Nanobody variants against a bacterial phosphonate metabolism protein

The target was a bacterial phosphonate metabolism protein of the transferase hexapeptide repeat family.

Target sequence: MPKVNLGPEPLVEANVLLRNAVLGAYTHIQAHSVLHEVVLGDYSYCAGYNQIDYAAIGKFCSIASFVRINPGNHPTYTRVAQHHFTYRSSDYGMGEDDKAFFDWRRSRPVTIGNDVWIGHNASILPGVIVGNGAVIGTGAVVTRDVAPYSIVAGVPAGKIGMRFPEGLIERIEASRWWDWDYDTLKERLPDFRDLDTFIYKYL

Starting nanobody, numbered sequentially and not by an antibody scheme: QLQLVESGGGLVQAGGSLRLSCTASGSARRMGWFRQGPGKEREFVASISVWEGMAYYVDSVKGRFTISRDNAKNTLYLQMNSLKSEDTAVYYCAARTPENYDIYDHWGKGTRVTVSS

The predicted pose of the binder on its target:
């Protein structure tokens, strides 16, 4: 991967489609990704070929390639026909689109906290909440909320571990290190490279 | 049963501000605000996740409305600034429990907001 220079302006590569997306400082969207009604926090990046809809994503997230966030639900349990002719009806010349249906989809955004790692080819279903510091394994299909600092994997995704003991998690959360400014992060960079040093100095 | 009670509605002039509150009797995984204007269907306004406090807003209210939560009081807020006549509606508090990912399964009775020109 070639070197890039990230700064206060988002770096958006070729063939990215952004529709109502708000991107923070030091963000990087790699090629062929689609972001529709997405807020992406400072320092977060996604590799190529992602599709993300109706999502709020925090700071310092690592999103790999081919990730799908908030794939559209269909009215499987509430309509005889689950096909979109009943809500994209204008495309078929049958009448107006069903605005209430799209409001329903929007009411179930995916929310992802800070410092979340989402592995290659993972899917996160509508309405899921992913807590700070969580890890979502490669190829996982996340159908339930993911607790902070938990590691989930599989189809459907299940918890396979925790990054840290609960007491340490509380101290990391209280530090709110993801809110530190650029100069503070730069100054403290060596301390991020060693857990025990970080705990001693800041937690 | 989880109960949701809204308050803070009223009459306000365009450009003004109002803060809505919703007190919950129990735990929820996600809470949000919906509104229903005269002659219109109920529409989504904003939601907040309980664990991380991550907020999501529809475009028409971004930058004007702020959703927040006070865990100690078990209370959801909607701070509404720069109000417009189109914001006139009955505002409903809604909650999603862990057992039901697909719908908001608990609703308040609503609080009326009227924005005069």
């Amino acid at each position: 991967m070639p070197k890039v220079n990230l700064g206060p302006e988002p770096l958006v590569e070729a063939n990215v489609l952004l529709r109502n997306a708000v991107l923070g400082a030091y963000t990087h969207i790699q090629a062929h990704s689609v972001l529709h009604e997405v807020v992406l926090g400072d320092y977060s990046y996604c590799a190529g070929y992602n599709q993300i809809d109706y999502a709020a994503i925090g700071k310092f997230c690592s999103i790999a390639s081919f990730v799908r966030i908030n794939p559209g639900n269909h009215p499987t349990y509430t309509r005889v026909a689950q096909h979109h002719f009943t809500y994209r009806s204008s495309d078929y010349g049958m009448g107006e689109d069903d605005k209430a249906f799209f409001d329903w989809r929007r009411s179930r955004p995916v929310t992802i906290g800070n410092d979340v790692w989402i592995g290659h080819n993972a899917s996160i279903l509508p309405g899921v909440i992913v807590g700070n510091g969580a890890v979502i394994g490669t190829g996982a299909v996340v159908t339930r909320d993911v607790a902070p600092y938990s590691i989930v994997a599989g189809v459907p995704a299940g918890k396979i571990g925790m990054r840290f003991p609960e007491g340490l998690i509380e101290r990391i959360e209280a530090s709110r290190w993801w809110d530190w400014d650029y100069d503070t992060l730069k100054e403290r960079l060596p301390d991020f490279r060693d857990l025990d040093t970080f705990i001693y100095k800041y937690l | 049963q989880l109960q949701l009670v809204e308050s803070g509605g009223g009459l306000v002039q365009a450009g003004g501000s109002l803060r809505l509150s919703c007190t919950a009797s129990g735990s929820a995984r996600r809470m949000g605000w919906f509104r229903q204007g005269p002659g219109k269907e109920r529409e989504f306004v904003a939601s907040i996740s309980v664990w991380e406090g991550m907020a999501y807003y529809v475009d028409s209210v971004k930058g004007r409305f702020t959703i927040s939560r006070d865990n100690a009081k078990n209370t959801l807020y909607l701070q509404m600034n720069s109000l417009k006549s189109e914001d006139t509606a009955v505002y409903y508090c809604a909650a999603r429990t862990p057992e039901n990912y697909d719908i908001y399964d608990h609703w308040g009775k609503g609080t009326r907001v009227t924005v005069s020109s």

All structures and effects described here are unverified predictions from a structural model, not measurements.

In trial 1, the binder mutation R30→N was predicted to bind far worse than the starting design, which served as the reference. R30 had hydrogen bonded to the target's T111 and the backbone of P109 and G127, while lying against I129. The variant could not be placed reliably on the target, probably because asparagine is too short to span these partners.

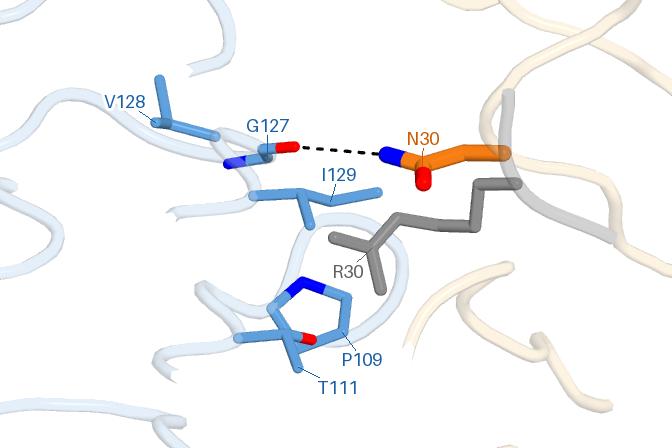
R30→N near target P109, T111, G127 and I129, with the old side chain in gray, the new one in orange and target residues in blue. Dashes in these pictures mark polar contacts in a single prediction; some don't hold up in repeat predictions, and the text doesn't count them.

Trial 2, R29→S, was expected to hurt binding. The binder's R29 had formed a salt bridge with target D145, which a small, neutral serine cannot make. That loss was a plausible cause, although the variant had no dependable pose to inspect.

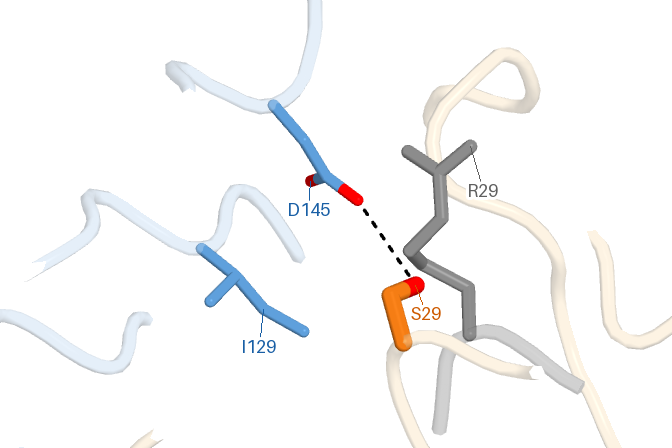
R29→S beside target I129 and D145.

Trial 3, E52→M, left predicted binding about the same. The glutamate had rested against target G131, whereas methionine lay against T111, G113 and I129, and binder S49 also gained contact with T111. The added packing brought no clear benefit, and the mutation was not kept.

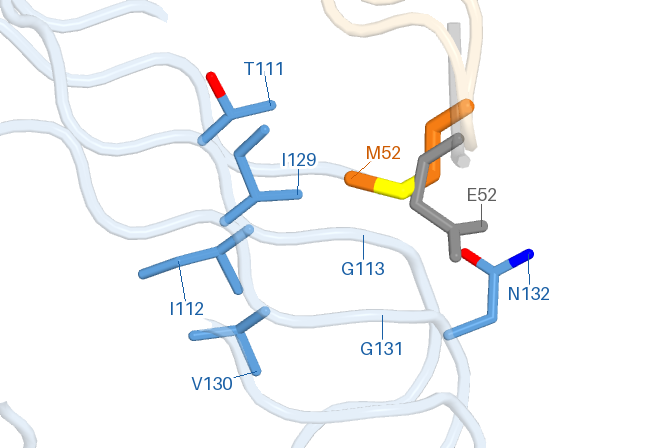
E52→M with target T111, G113, I129 and G131.

With E52→F in trial 4, the modelled interface deteriorated sharply. No convincing pose emerged to show what replaced the glutamate's contact with target G131. Since flexible methionine had been tolerated, the rigid, bulky ring was a likelier problem than the loss of charge.

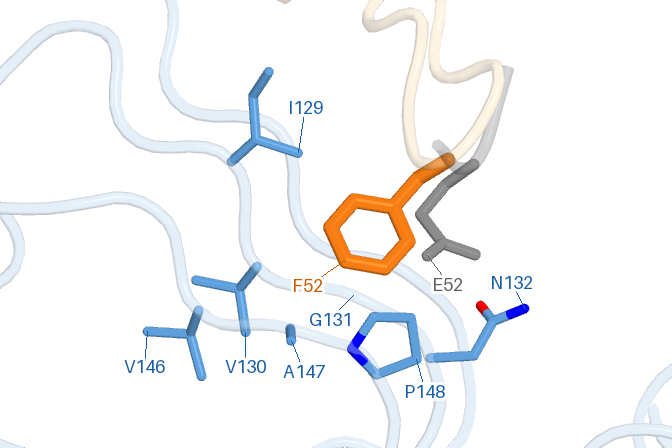
E52→F laid onto the reference pose, near target I129, G131 and V146.

Trial 5, Y101→W, was predicted to bind much worse. The binder's tyrosine had packed against target R144 and D145 and hydrogen bonded to the D145 backbone. The variant's position was uncertain, but the larger indole may have fitted poorly against this loop.

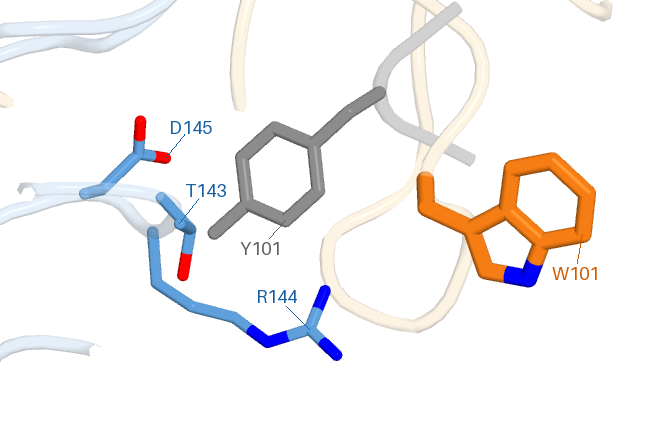
Y101→W laid onto the reference pose, beside target T143, R144 and D145.

In trial 6, Y56→I was expected to hurt badly. Binder Y56 had combined a hydrogen bond to target E37 with packing against Y54, A55 and P109. Isoleucine offers neither a hydroxyl nor a flat ring, which may explain why the model found no reliable placement.

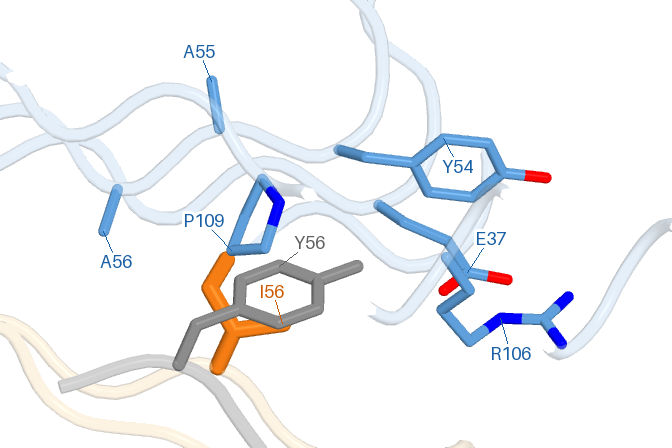
Y56→I among target E37, Y54, A55 and P109.

Trial 7 introduced Y101→R, and the modelled interface improved. The tyrosine's contacts with target R144 and D145 gave way to packing against T143 and a hydrogen bond to its backbone. A slender, flexible hydrogen bond donor may have suited this loop better than either aromatic ring. This variant became the reference.

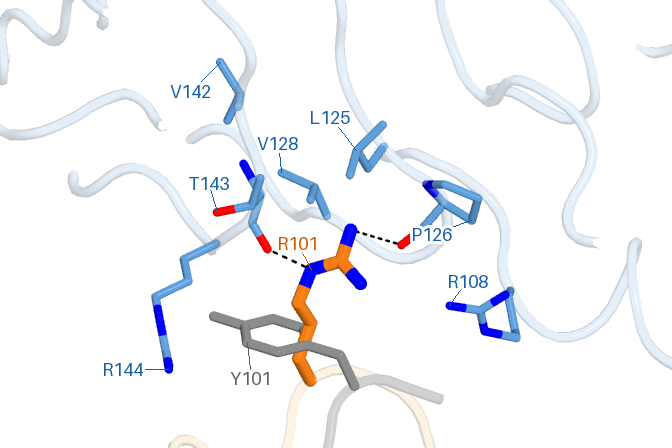
Y101→R with target R108, T143 and R144.

Trial 8 combined R101→G with D102→N and was predicted to bind far worse than the new reference. Binder R101 had engaged target T143, while binder D102 had held target R108 through a backbone hydrogen bond and a salt bridge. The variant had no trustworthy pose. Losing the arginine, loosening the loop with glycine or neutralizing the aspartate could each have contributed.

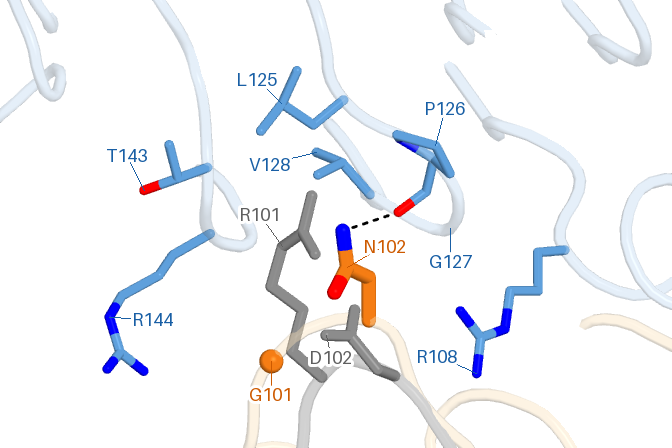
R101→G and D102→N near target R108, T143 and R144.

In trial 9, Y56→R made the modelled interface deteriorate severely. The tyrosine had hydrogen bonded to both the side chain and backbone of target E37 and lain against Y54, A55 and P109. Arginine could in principle pair with E37, yet no dependable complex formed. Together with the isoleucine result, this suggested that the site favored a ring with a polar tip.

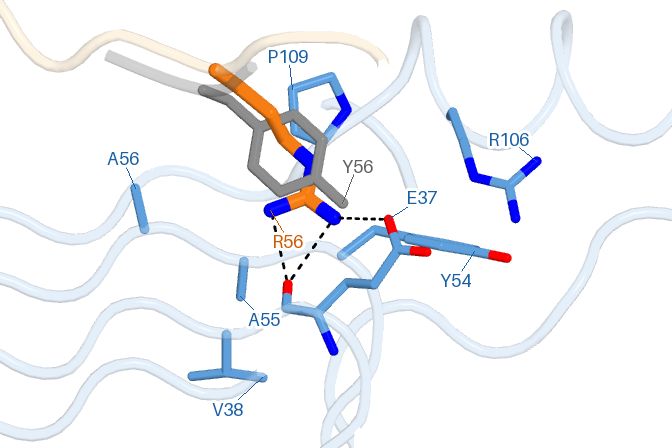
Y56→R among target E37, Y54, A55 and P109.

Trial 10, R29→Q, was expected to hurt greatly. In this reference, binder R29 lay against target I129 without the earlier salt bridge to D145, and the glutamine variant could not be placed with confidence. That packing alone hardly explained so large an effect, though both replacements at this position had removed length and positive charge.

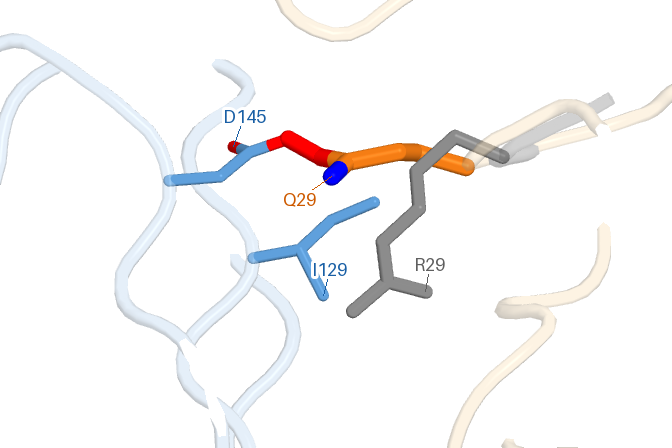
R29→Q beside target I129 and D145.

Trial 11 paired W51→S with E52→L and was predicted to bind better. Binder W51, which initially lay against target V146, A147 and P148, had no steady contact in the reference, and serine only grazed I129. Leucine kept the glutamate's contact with target G131 and extended over T111, G113 and I129. Elsewhere, binder S49 gained packing with target T111 and binder R96 a hydrogen bond to the G127 backbone, while binder R29 and M54 lost contact with I129 and G58, respectively. Leucine's nonpolar packing may have helped, but methionine had made similar contacts without benefit, and neither mutation was tested alone. Both were carried into the reference.

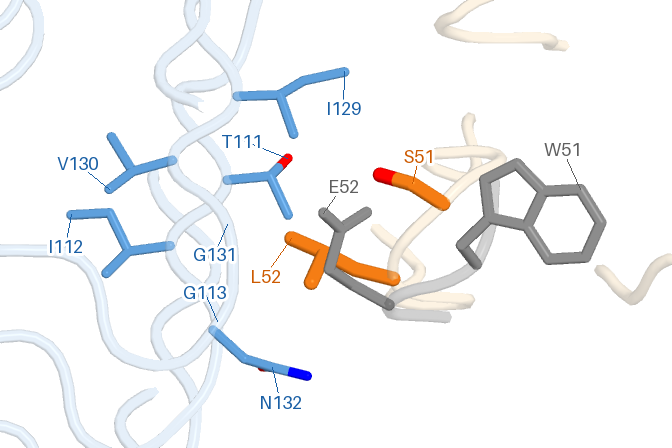
W51→S and E52→L with target T111, G113, I129 and G131.

With R30→K and S49→N in trial 12, the modelled interface deteriorated greatly. Binder R30 had hydrogen bonded to target T111 and the backbone of P109 and G127, and binder S49 had sat against T111 and I129. No reliable pose remained. Lysine lacks arginine's broad hydrogen bonding group and asparagine needs more room than serine, but their effects could not be separated.

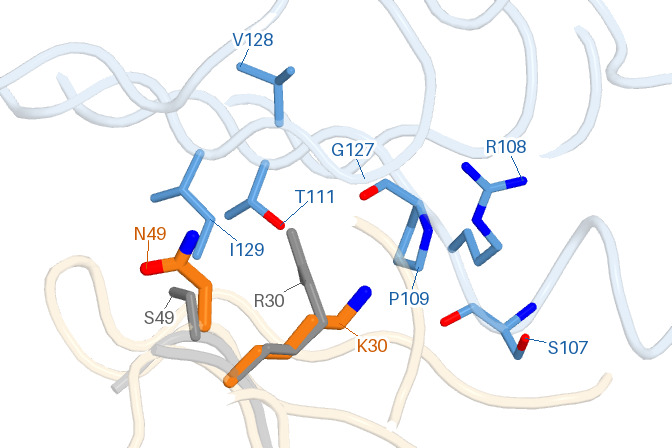
R30→K and S49→N laid onto the reference pose, near target P109, T111, G127 and I129.

Trial 13, the charge reversal R96→E, was expected to help. Binder R96 had formed a salt bridge with target D145 and a hydrogen bond to the G127 backbone, whereas glutamate paired with target R108. Binder R29 picked up a hydrogen bond to the G127 backbone and binder L52 reached I112, although binder R30 lost its bond to T111 and its packing against P109 and I129. An acid may have balanced the charge better where several binder arginines approached the target's R108. This variant became the reference.

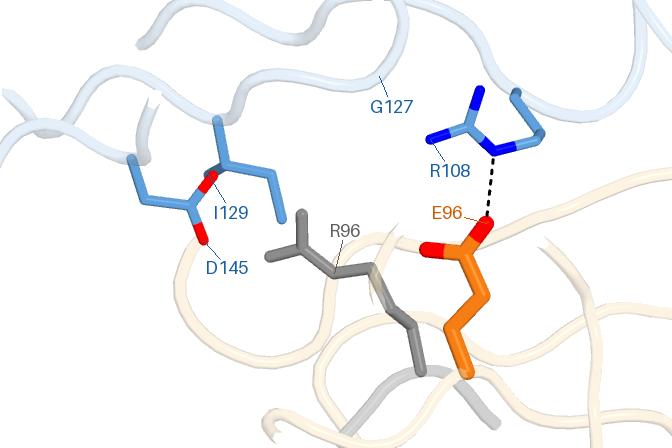
R96→E with target R108, G127, I129 and D145.

In trial 14, L52→S was predicted to bind worse. Leucine had covered target T111, I112, G113, I129 and G131, while serine only brushed T111. Binder M54 traded target I112 for G58 and T111, and binder D59 gained a hydrogen bond to target N20. These gains apparently did not replace the lost nonpolar packing, and leucine was retained.

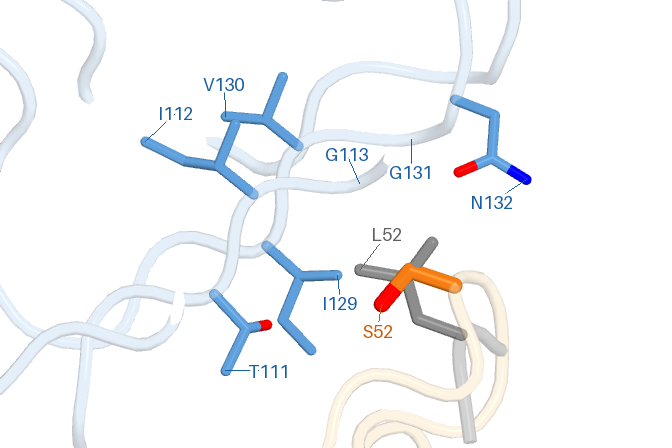
L52→S with target T111, I112, G113, I129 and G131.

Trial 15 combined R30→K with Y104→N and was expected to hurt. Lysine kept the arginine's hydrogen bonds to the target backbone at P109 and G127, but leaned on I129 instead of R108. Binder Y104 had packed against target S107 and bonded to its backbone, whereas asparagine made only glancing contact with the target's W104 and S107. Binder E96 lost its salt bridge to target R108, binder D102 its backbone bond to R108, and binder S49 its packing against T111. A hydrogen bond from binder Y56 to target E37 and a salt bridge from binder R101 to target D145 appeared but seemingly did not compensate. Neither mutation could be blamed alone, and neither was kept.

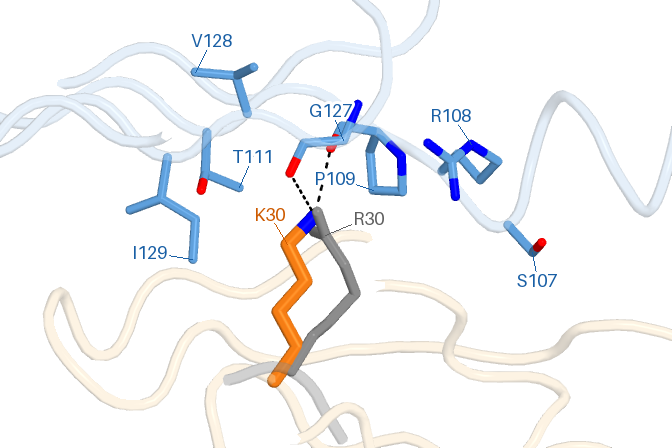
R30→K near target R108, P109, G127 and I129.

The best design overall was the reference from trial 13, carrying W51→S, E52→L, R96→E and Y101→R. It was predicted to bind far better than the start, and its interface was modelled with confidence.

Final sequence: QLQLVESGGGLVQAGGSLRLSCTASGSARRMGWFRQGPGKEREFVASISVSLGMAYYVDSVKGRFTISRDNAKNTLYLQMNSLKSEDTAVYYCAAETPENRDIYDHWGKGTRVTVSS

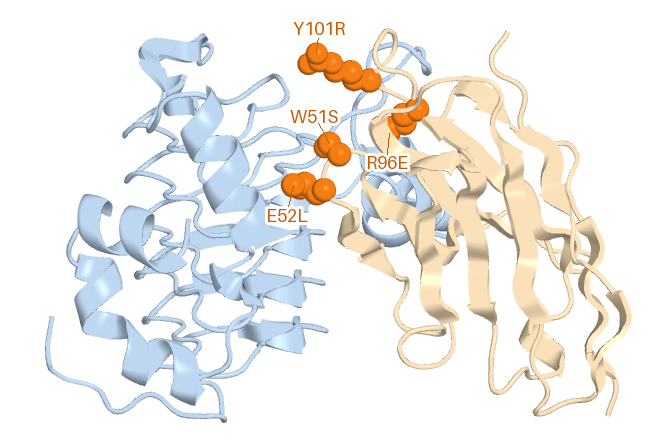
The final complex, with the target in pale blue, the binder in pale orange and side chains that differ from the start as orange spheres.

The predictions favored arginine at binder positions 29, 30 and 101. In the final model, R29 reached target G127, I129 and D145, R30 bonded to the backbone of P109 and G127, and R101 lay against target R144 despite their like charges. Target R108 was held by an acid at binder position 96 and by the backbone of positions 101 and 102. Tyrosine was favored at binder position 56, against target E37, Y54, A55 and P109, and less certainly at 104, against S107. Binder position 52 did best with a medium-sized nonpolar leucine over target T111, G113 and I129, alongside a small serine at 51.

The predictions argued against shorter, neutral side chains at binder positions 29 and 30, isoleucine or arginine at 56, phenylalanine or serine at 52, and tryptophan at 101. Lysine at 30, glycine at 101 and asparagine at 49, 102 or 104 also warranted caution, although they were tested only in pairs.